# Fitting a nanobody to an OmpR family regulator

A protein surface that mixes charged side chains, hydrophobic patches and exposed backbone poses a chemical problem: a binder must cover the greasy parts while compensating the polar groups it takes away from water. Here that surface belonged to a DNA-binding response regulator of the OmpR family from Phyllobacterium, and the binder was a nanobody. All structures and binding outcomes below were computed predictions, not measurements.

Target sequence: MTHLSKILIIVPDRGFRRSIEFALEVEGYKAVSFSTMDAASDEIQASKADCAVIDETALKNDSASWNTLRHVPIPVIMLVDRAHPFPEASFVRFLIKPVFGNALITEIRKLTGDKPDPSDTSLRENP

Starting nanobody: DVQLQASGGGSVQAGGSLRLSCVASQNTASLEEIGWYRQVPGSQRERVALIRGDLIFYAGSVEGRFTISRDNAKNSIYLQMNNLKPEDSAVYYCRALLYYIYWGQGTQVTVSS

Backbone model:
Amino acid sequence: MTHLSKILIIVPDRGFRRSIEFALEVEGYKAVSFSTMDAASDEIQASKADCAVIDETALKNDSASWNTLRHVPIPVIMLVDRAHPFPEASFVRFLIKPVFGNALITEIRKLTGDKPDPSDTSLRENP
Amino acid sequence: DVQLQASGGGSVQAGGSLRLSCVASQNTASLEEIGWYRQVPGSQRERVALIRGDLIFYAGSVEGRFTISRDNAKNSIYLQMNNLKPEDSAVYYCRALLYYIYWGQGTQVTVSS
């Protein structure tokens, strides 16, 4: 069974969501998608995805948005309609829409990197 | 680039304790995230504990038993693992985020009944 990097997608617009799914699958990622933050809640908490791609339209209100993002336990790429000030956001990467496939894939590659194989334990480990 | 060196793995009886250490090649205070993941062959890698700024996240299965800590003077994080169970047996990895994700080599933890 191939162990693909899993990317969580939260994008309300169905056409845009499917476009992102297709782009990620072409690049060899496993895409798991939802239209709302609430629908994605269990998958977010399971924390098995390498990162999440979230359209800002999935966040209903500014007062809750920052606190929600701070508690997402995987790295977040946020798709936004225009640059605007956010509170401290070093844990969130922003991409301004329209997002061309190369830009999104480039950011995802930074967050998925090569992972060590668990069977490849260093021989220098202490007994 | 961030280089990570994990150590402290080993074999222990159920109910025992181990302390994992991870030394980073740069100041741990400058990292966006740093923490511990674990994996058994053939399973999905899972987050065990993670530090992000002033927030700490634990997997539900380890909460109350494991404690992550950071010593910025030594560019290190630690995972104190108490009341170990056979289910905790895995290869443990240190992971950091600074623009890119960086992984350390694994250290094996084996808990026998």

Numbering runs sequentially along each chain, without an antibody scheme. Residues belong to the nanobody unless labelled as the target's. Each candidate was compared with the template, the best design up to that point.

## 1. L97Y and Y99L

In the CDR3 loop, L97 grazed target P75, R93 and L111, while Y99 hydrogen-bonded to target K110 and, through its backbone, target R93. When both substitutions entered the template, predicted binding declined sharply. No reliable pose emerged, leaving their separate effects unclear.

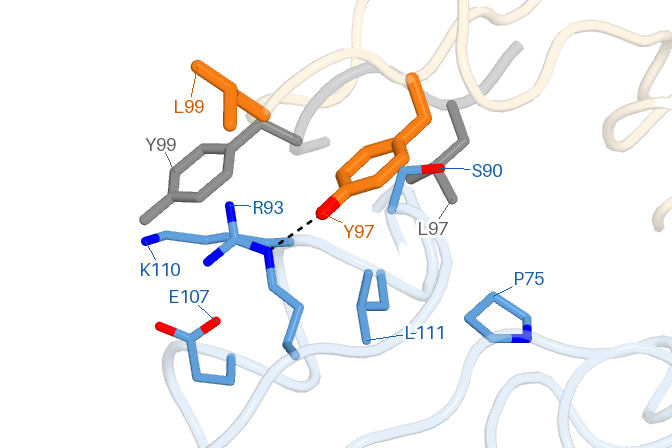
Y99L and L97Y near target P75, R93 and K110, with old side chains gray, new ones orange and target residues blue. Dashes in these pictures mark polar contacts in a single prediction; the text goes by what most predictions agree on, which may be fewer bonds.

## 2. D54Y and Y99D

D54 in CDR2 formed a salt bridge with target R70, and Y99 lay against target K110. This pair was predicted to be strongly affinity-reducing. The complex could not be placed with confidence; losing the charge pair was one plausible cause.

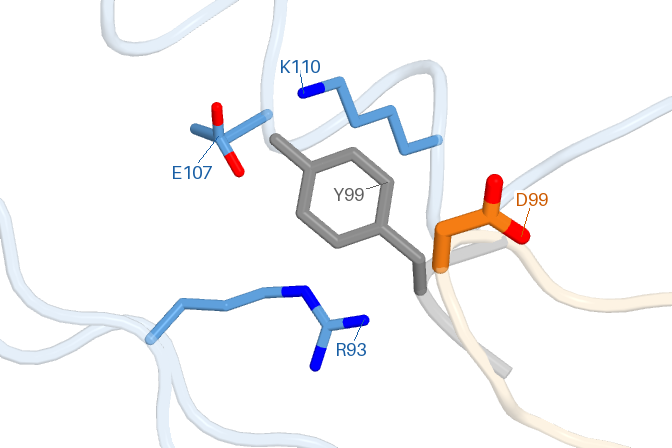
Y99D, laid onto the earlier pose, near target R93, E107 and K110.

## 3. R52G and Y99S

R52 in CDR2 hydrogen-bonded to the backbone of target R70 and V72 and rested on target F91; Y99 engaged target R93 and K110. The candidate showed a large loss in computed affinity and had no dependable pose. Glycine cannot replace arginine's side-chain hydrogen bonds, which may have mattered.

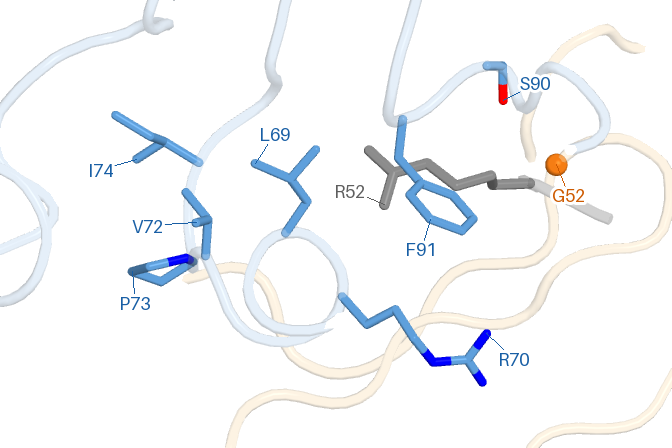
R52G beside target R70, V72 and F91.

## 4. L97Y

Here only L97 changed, at its light contact with target P75, R93 and L111. With tyrosine introduced, predicted binding fell steeply. The pose was uncertain, perhaps because the larger ring did not fit. This substitution alone could therefore have accounted for candidate 1.

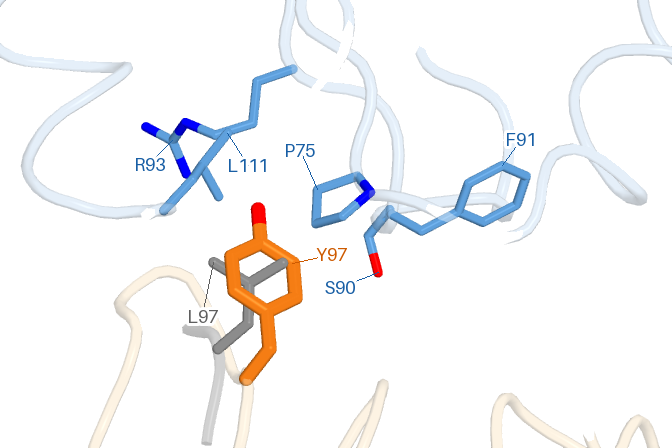
L97Y among target P75, F91, R93 and L111.

## 5. Y99G and I101M

Y99 contacted target R93 and K110, while I101, also in CDR3, touched target L111 and shared a backbone hydrogen bond with target K110. The pair was modelled as affinity-enhancing and became the template.

Both backbone bonds survived, M101 still met target L111, and L97 now packed there too. The tyrosine ring was evidently dispensable. Glycine's freedom or methionine's flexibility may have helped the loop settle.

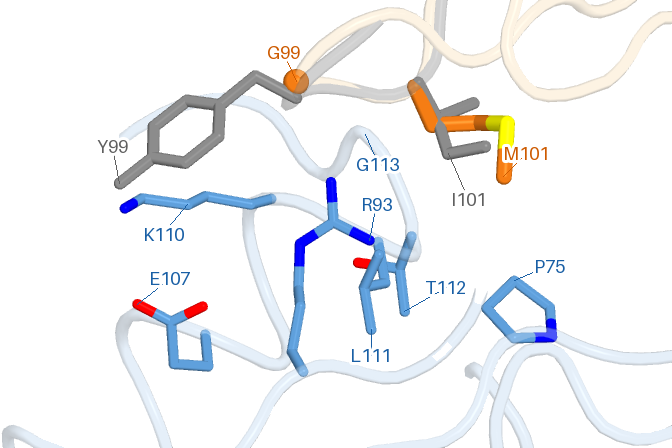
I101M and Y99G near target R93, K110 and L111.

## 6. R52G and G53T

R52 gripped the backbone of target R70 and V72, whereas G53 had no lasting contact. The candidate suffered a large loss in predicted affinity, with no credible pose. A second setback involving R52G suggested that the arginine mattered, although it was never replaced alone.

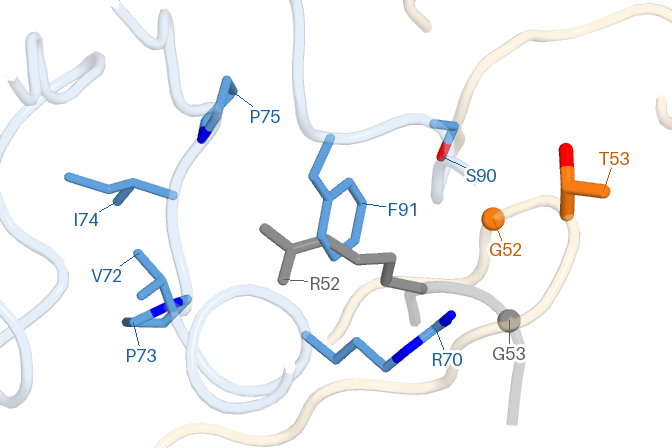
R52G and G53T near target R70, V72 and F91.

## 7. L55Y and M101S

L55 in CDR2 leaned on target R70 and H71, and M101 on target L111. When these substitutions were introduced, modelled binding declined. Y55 and S101 gained hydrogen bonds to the backbone of target H71 and L111, respectively, but packing on target R70 and L111 at these positions disappeared. The new bonds may not have repaid that loss.

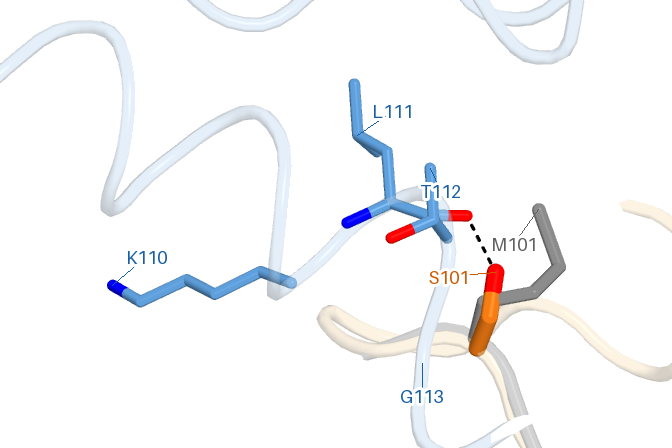
M101S near target K110, L111 and T112, with the old binder laid onto the new pose.

## 8. G53E and G99D

G53 lacked a steady partner, and G99 bonded through its backbone to target R93. The prediction was affinity-enhancing, and both substitutions were carried forward.

E53 formed a salt bridge with target R70 and packed against target F91, while D99 kept the backbone bond. E32 exchanged its salt bridge with target R93 for hydrogen bonds to target S90. A second acid beside target R70 offered a plausible explanation, though neither substitution was isolated.

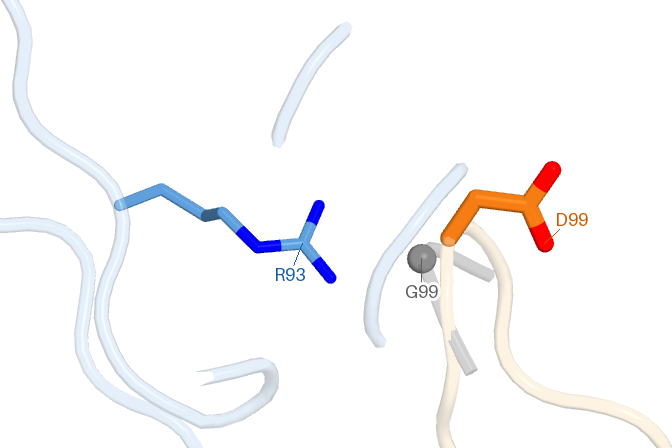
G99D beside target R93, with the old binder laid onto the new pose.

## 9. E33V

E33 in CDR1 only brushed target P75 and F91. Valine brought a large loss in computed affinity and left no trustworthy pose. Such faint contacts did not explain the drop; a branched, nonpolar residue may have disturbed the nanobody's local shape.

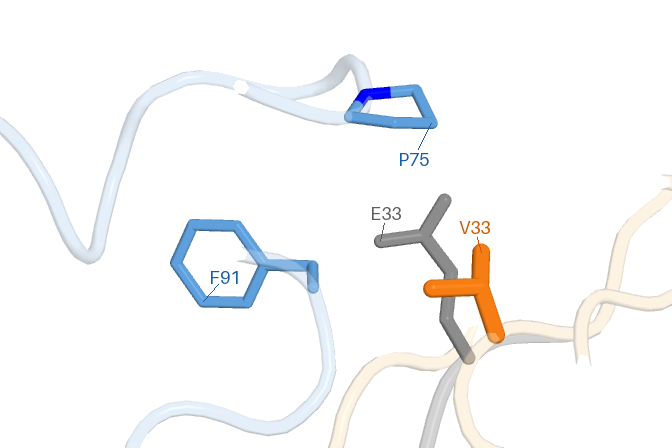
E33V beside target P75 and F91.

## 10. D99G and Y100R

D99 made a backbone bond to target R93, and Y100 rested on target K110. With both replaced, predicted binding declined. Those contacts persisted, but E32 lost its bonds to target S90, and R52 its bond to target I74. An arginine beside the target's lysine may have been electrostatically unfavorable.

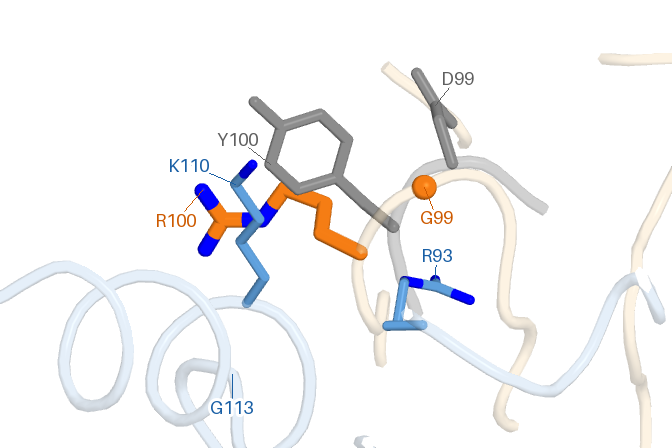
Y100R and D99G near target R93 and K110.

## 11. F57L and Y100N

F57 in CDR2 covered target H71 and P73, while Y100 met target K110. The pair was computed to be strongly affinity-reducing. L57 reached only target P73, and N100 still touched target K110. Both replacements offered less nonpolar surface, a possible cost at either site.

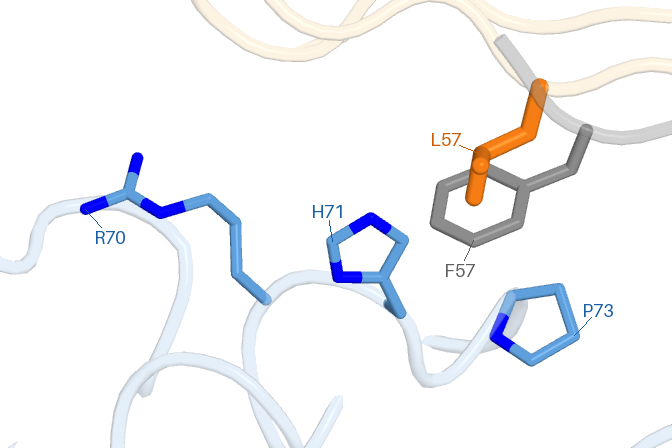
F57L near target R70, H71 and P73.

## 12. L98S and Y100E

L98 in CDR3 bonded through its backbone to target R93, and Y100 lay along target K110. The candidate showed a large predicted loss in affinity, and its placement was unresolved. Glutamate might have attracted the lysine, but removing two hydrophobic side chains may have unsettled the loop.

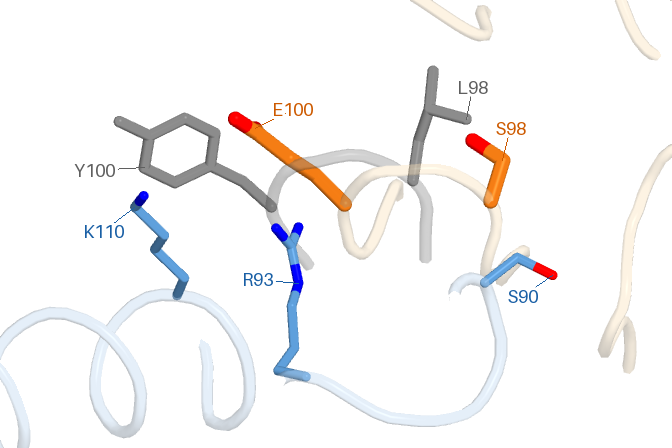
Y100E and L98S near target S90, R93 and K110.

## 13. E33D

This substitution shortened the acid that skimmed target P75 and F91. Once it was introduced, predicted binding improved, and the candidate became the template.

D33 packed against target F91. Elsewhere, R52 gained a bond to the backbone of target L69, L50 met target P73, and Q44 met target K30. Keeping the charge on a shorter side chain probably allowed closer seating.

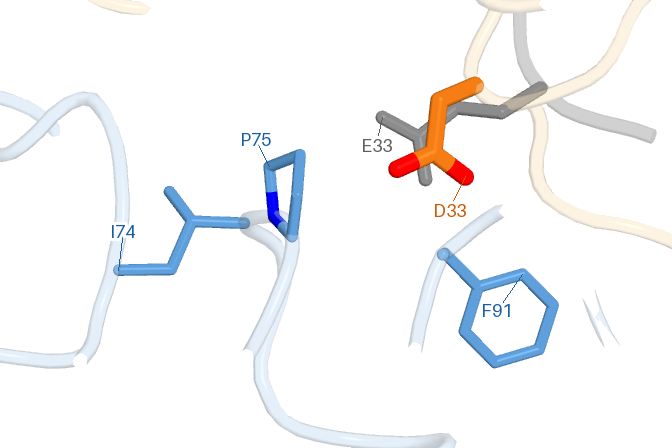
E33D near target I74, P75 and F91.

## 14. E32D and D99G

In this template, E32 in CDR1 scarcely reached target S90, and D99 grazed target R93 and K110. The pair was predicted to be affinity-neutral and was not kept. D32 hydrogen-bonded to target S90, and G99 gained a backbone bond to target R93 as L98 lost its own, perhaps an even trade.

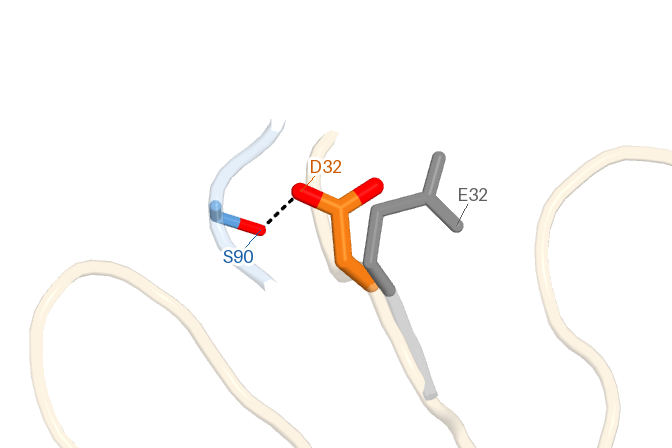
E32D beside target S90.

## 15. E32D and L50M

E32 lightly touched target S90, and L50 in CDR2 sat against target P73. Computed affinity was essentially unchanged, so the template stayed. D32 again bonded to target S90 and M50 preserved the packing, suggesting that both positions tolerated conservative changes.

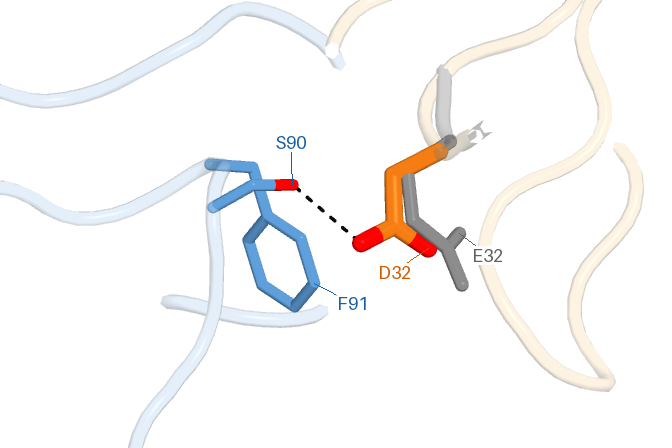
E32D near target S90 and F91.

## 16. E53D and Y100L

E53 paired with target R70 and touched target F91; Y100 contacted target K110. With these substitutions, modelled binding held steady, and the template was retained. D53 lost the salt bridge, while L100 maintained the packing. Either the bridge contributed little, or leucine and new framework contacts with target K115 and P118 compensated.

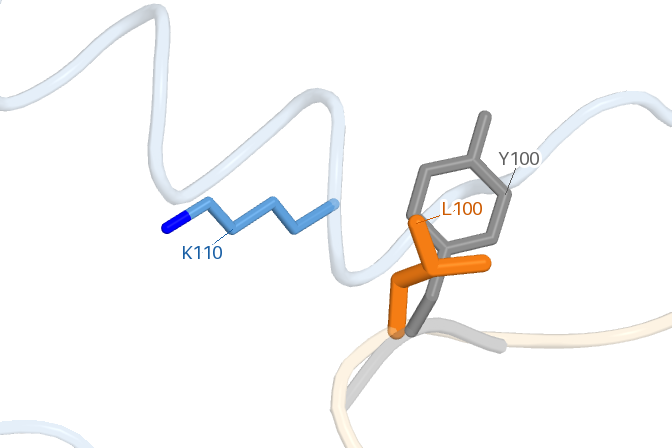
Y100L beside target K110, with the old binder laid onto the new pose.

## 17. D33E and L98K

D33 rested on target F91, and the L98 backbone bonded to target R93. The prediction was strongly affinity-reducing. K98 kept that bond, but the pose shifted and E33 made only glancing contact. Undoing E33D probably contributed, and lysine near target R93 may have added repulsion.

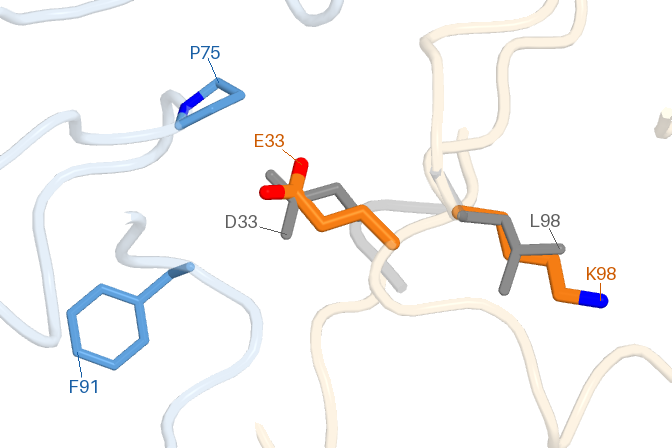
D33E and L98K with target P75 and F91, the old binder laid onto the new pose.

## 18. L97P and Y100L

L97 nestled against target S90 and F91, and Y100 against target K110. The candidate showed a large loss in modelled affinity. The nanobody shifted, with P97 making only faint contacts and L98 taking over target S90 and F91. Because Y100L had been tolerated in candidate 16, proline's constrained backbone was the likelier cause.

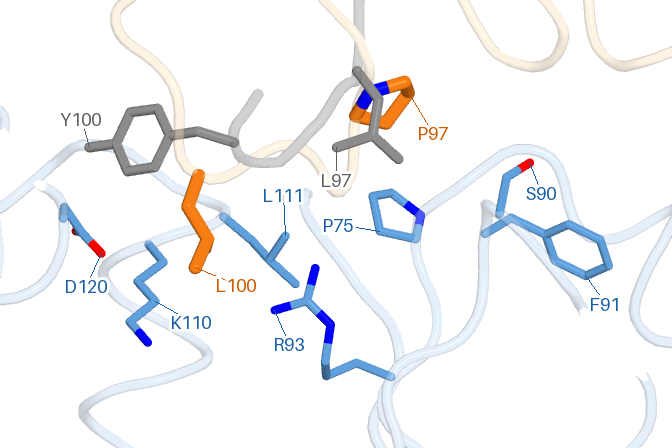
L97P and Y100L near target S90, F91 and K110.

## What the target wants from a binder

The best design was candidate 13, carrying E33D, G53E, Y99D and I101M relative to the start. It was predicted to bind far better than the starting nanobody, with a confidently modelled interface.

Final sequence: DVQLQASGGGSVQAGGSLRLSCVASQNTASLEDIGWYRQVPGSQRERVALIREDLIFYAGSVEGRFTISRDNAKNSIYLQMNNLKPEDSAVYYCRALLDYMYWGQGTQVTVSS

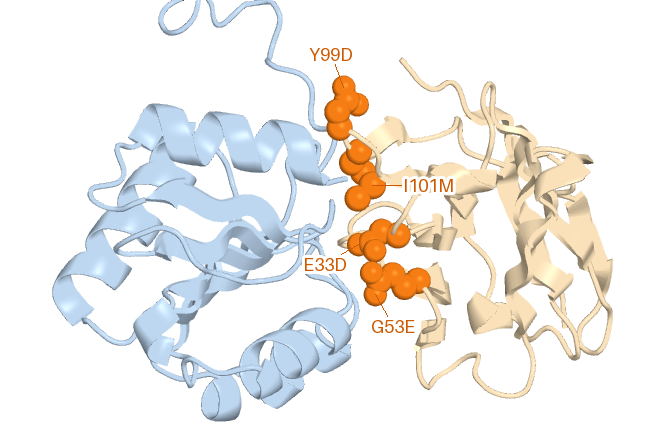
The final complex, with the target pale blue, the binder pale orange and side chains that differ from the start as orange spheres.

The predictions favored a CDR2 that met the target stretch from L69 to I74 with mixed chemistry: arginine at 52 to bond with exposed backbone, acids at 53 and 54 beside target R70, and hydrophobic L50, L55 and F57 over target H71 and P73. In CDR1, they preferred a short acid at 33 against target F91, the only gain traced to a single substitution. Framework R45 added salt bridges to target D50 and D114, though it was never varied.

In CDR3, they favored leucine at 97 and 98, tyrosine or leucine at 100, and a hydrophobic residue such as methionine at 101, with backbone bonds to target R93 and K110. Position 99 accepted glycine or aspartate.

The clearest things to avoid were tyrosine at 97 and valine at 33. Paired substitutions also argued, less directly, against removing R52, shrinking F57, placing proline at 97, or putting small polar or charged residues at 98, 100 and 101. Extra hydrogen bonds alone did not guarantee better predicted binding.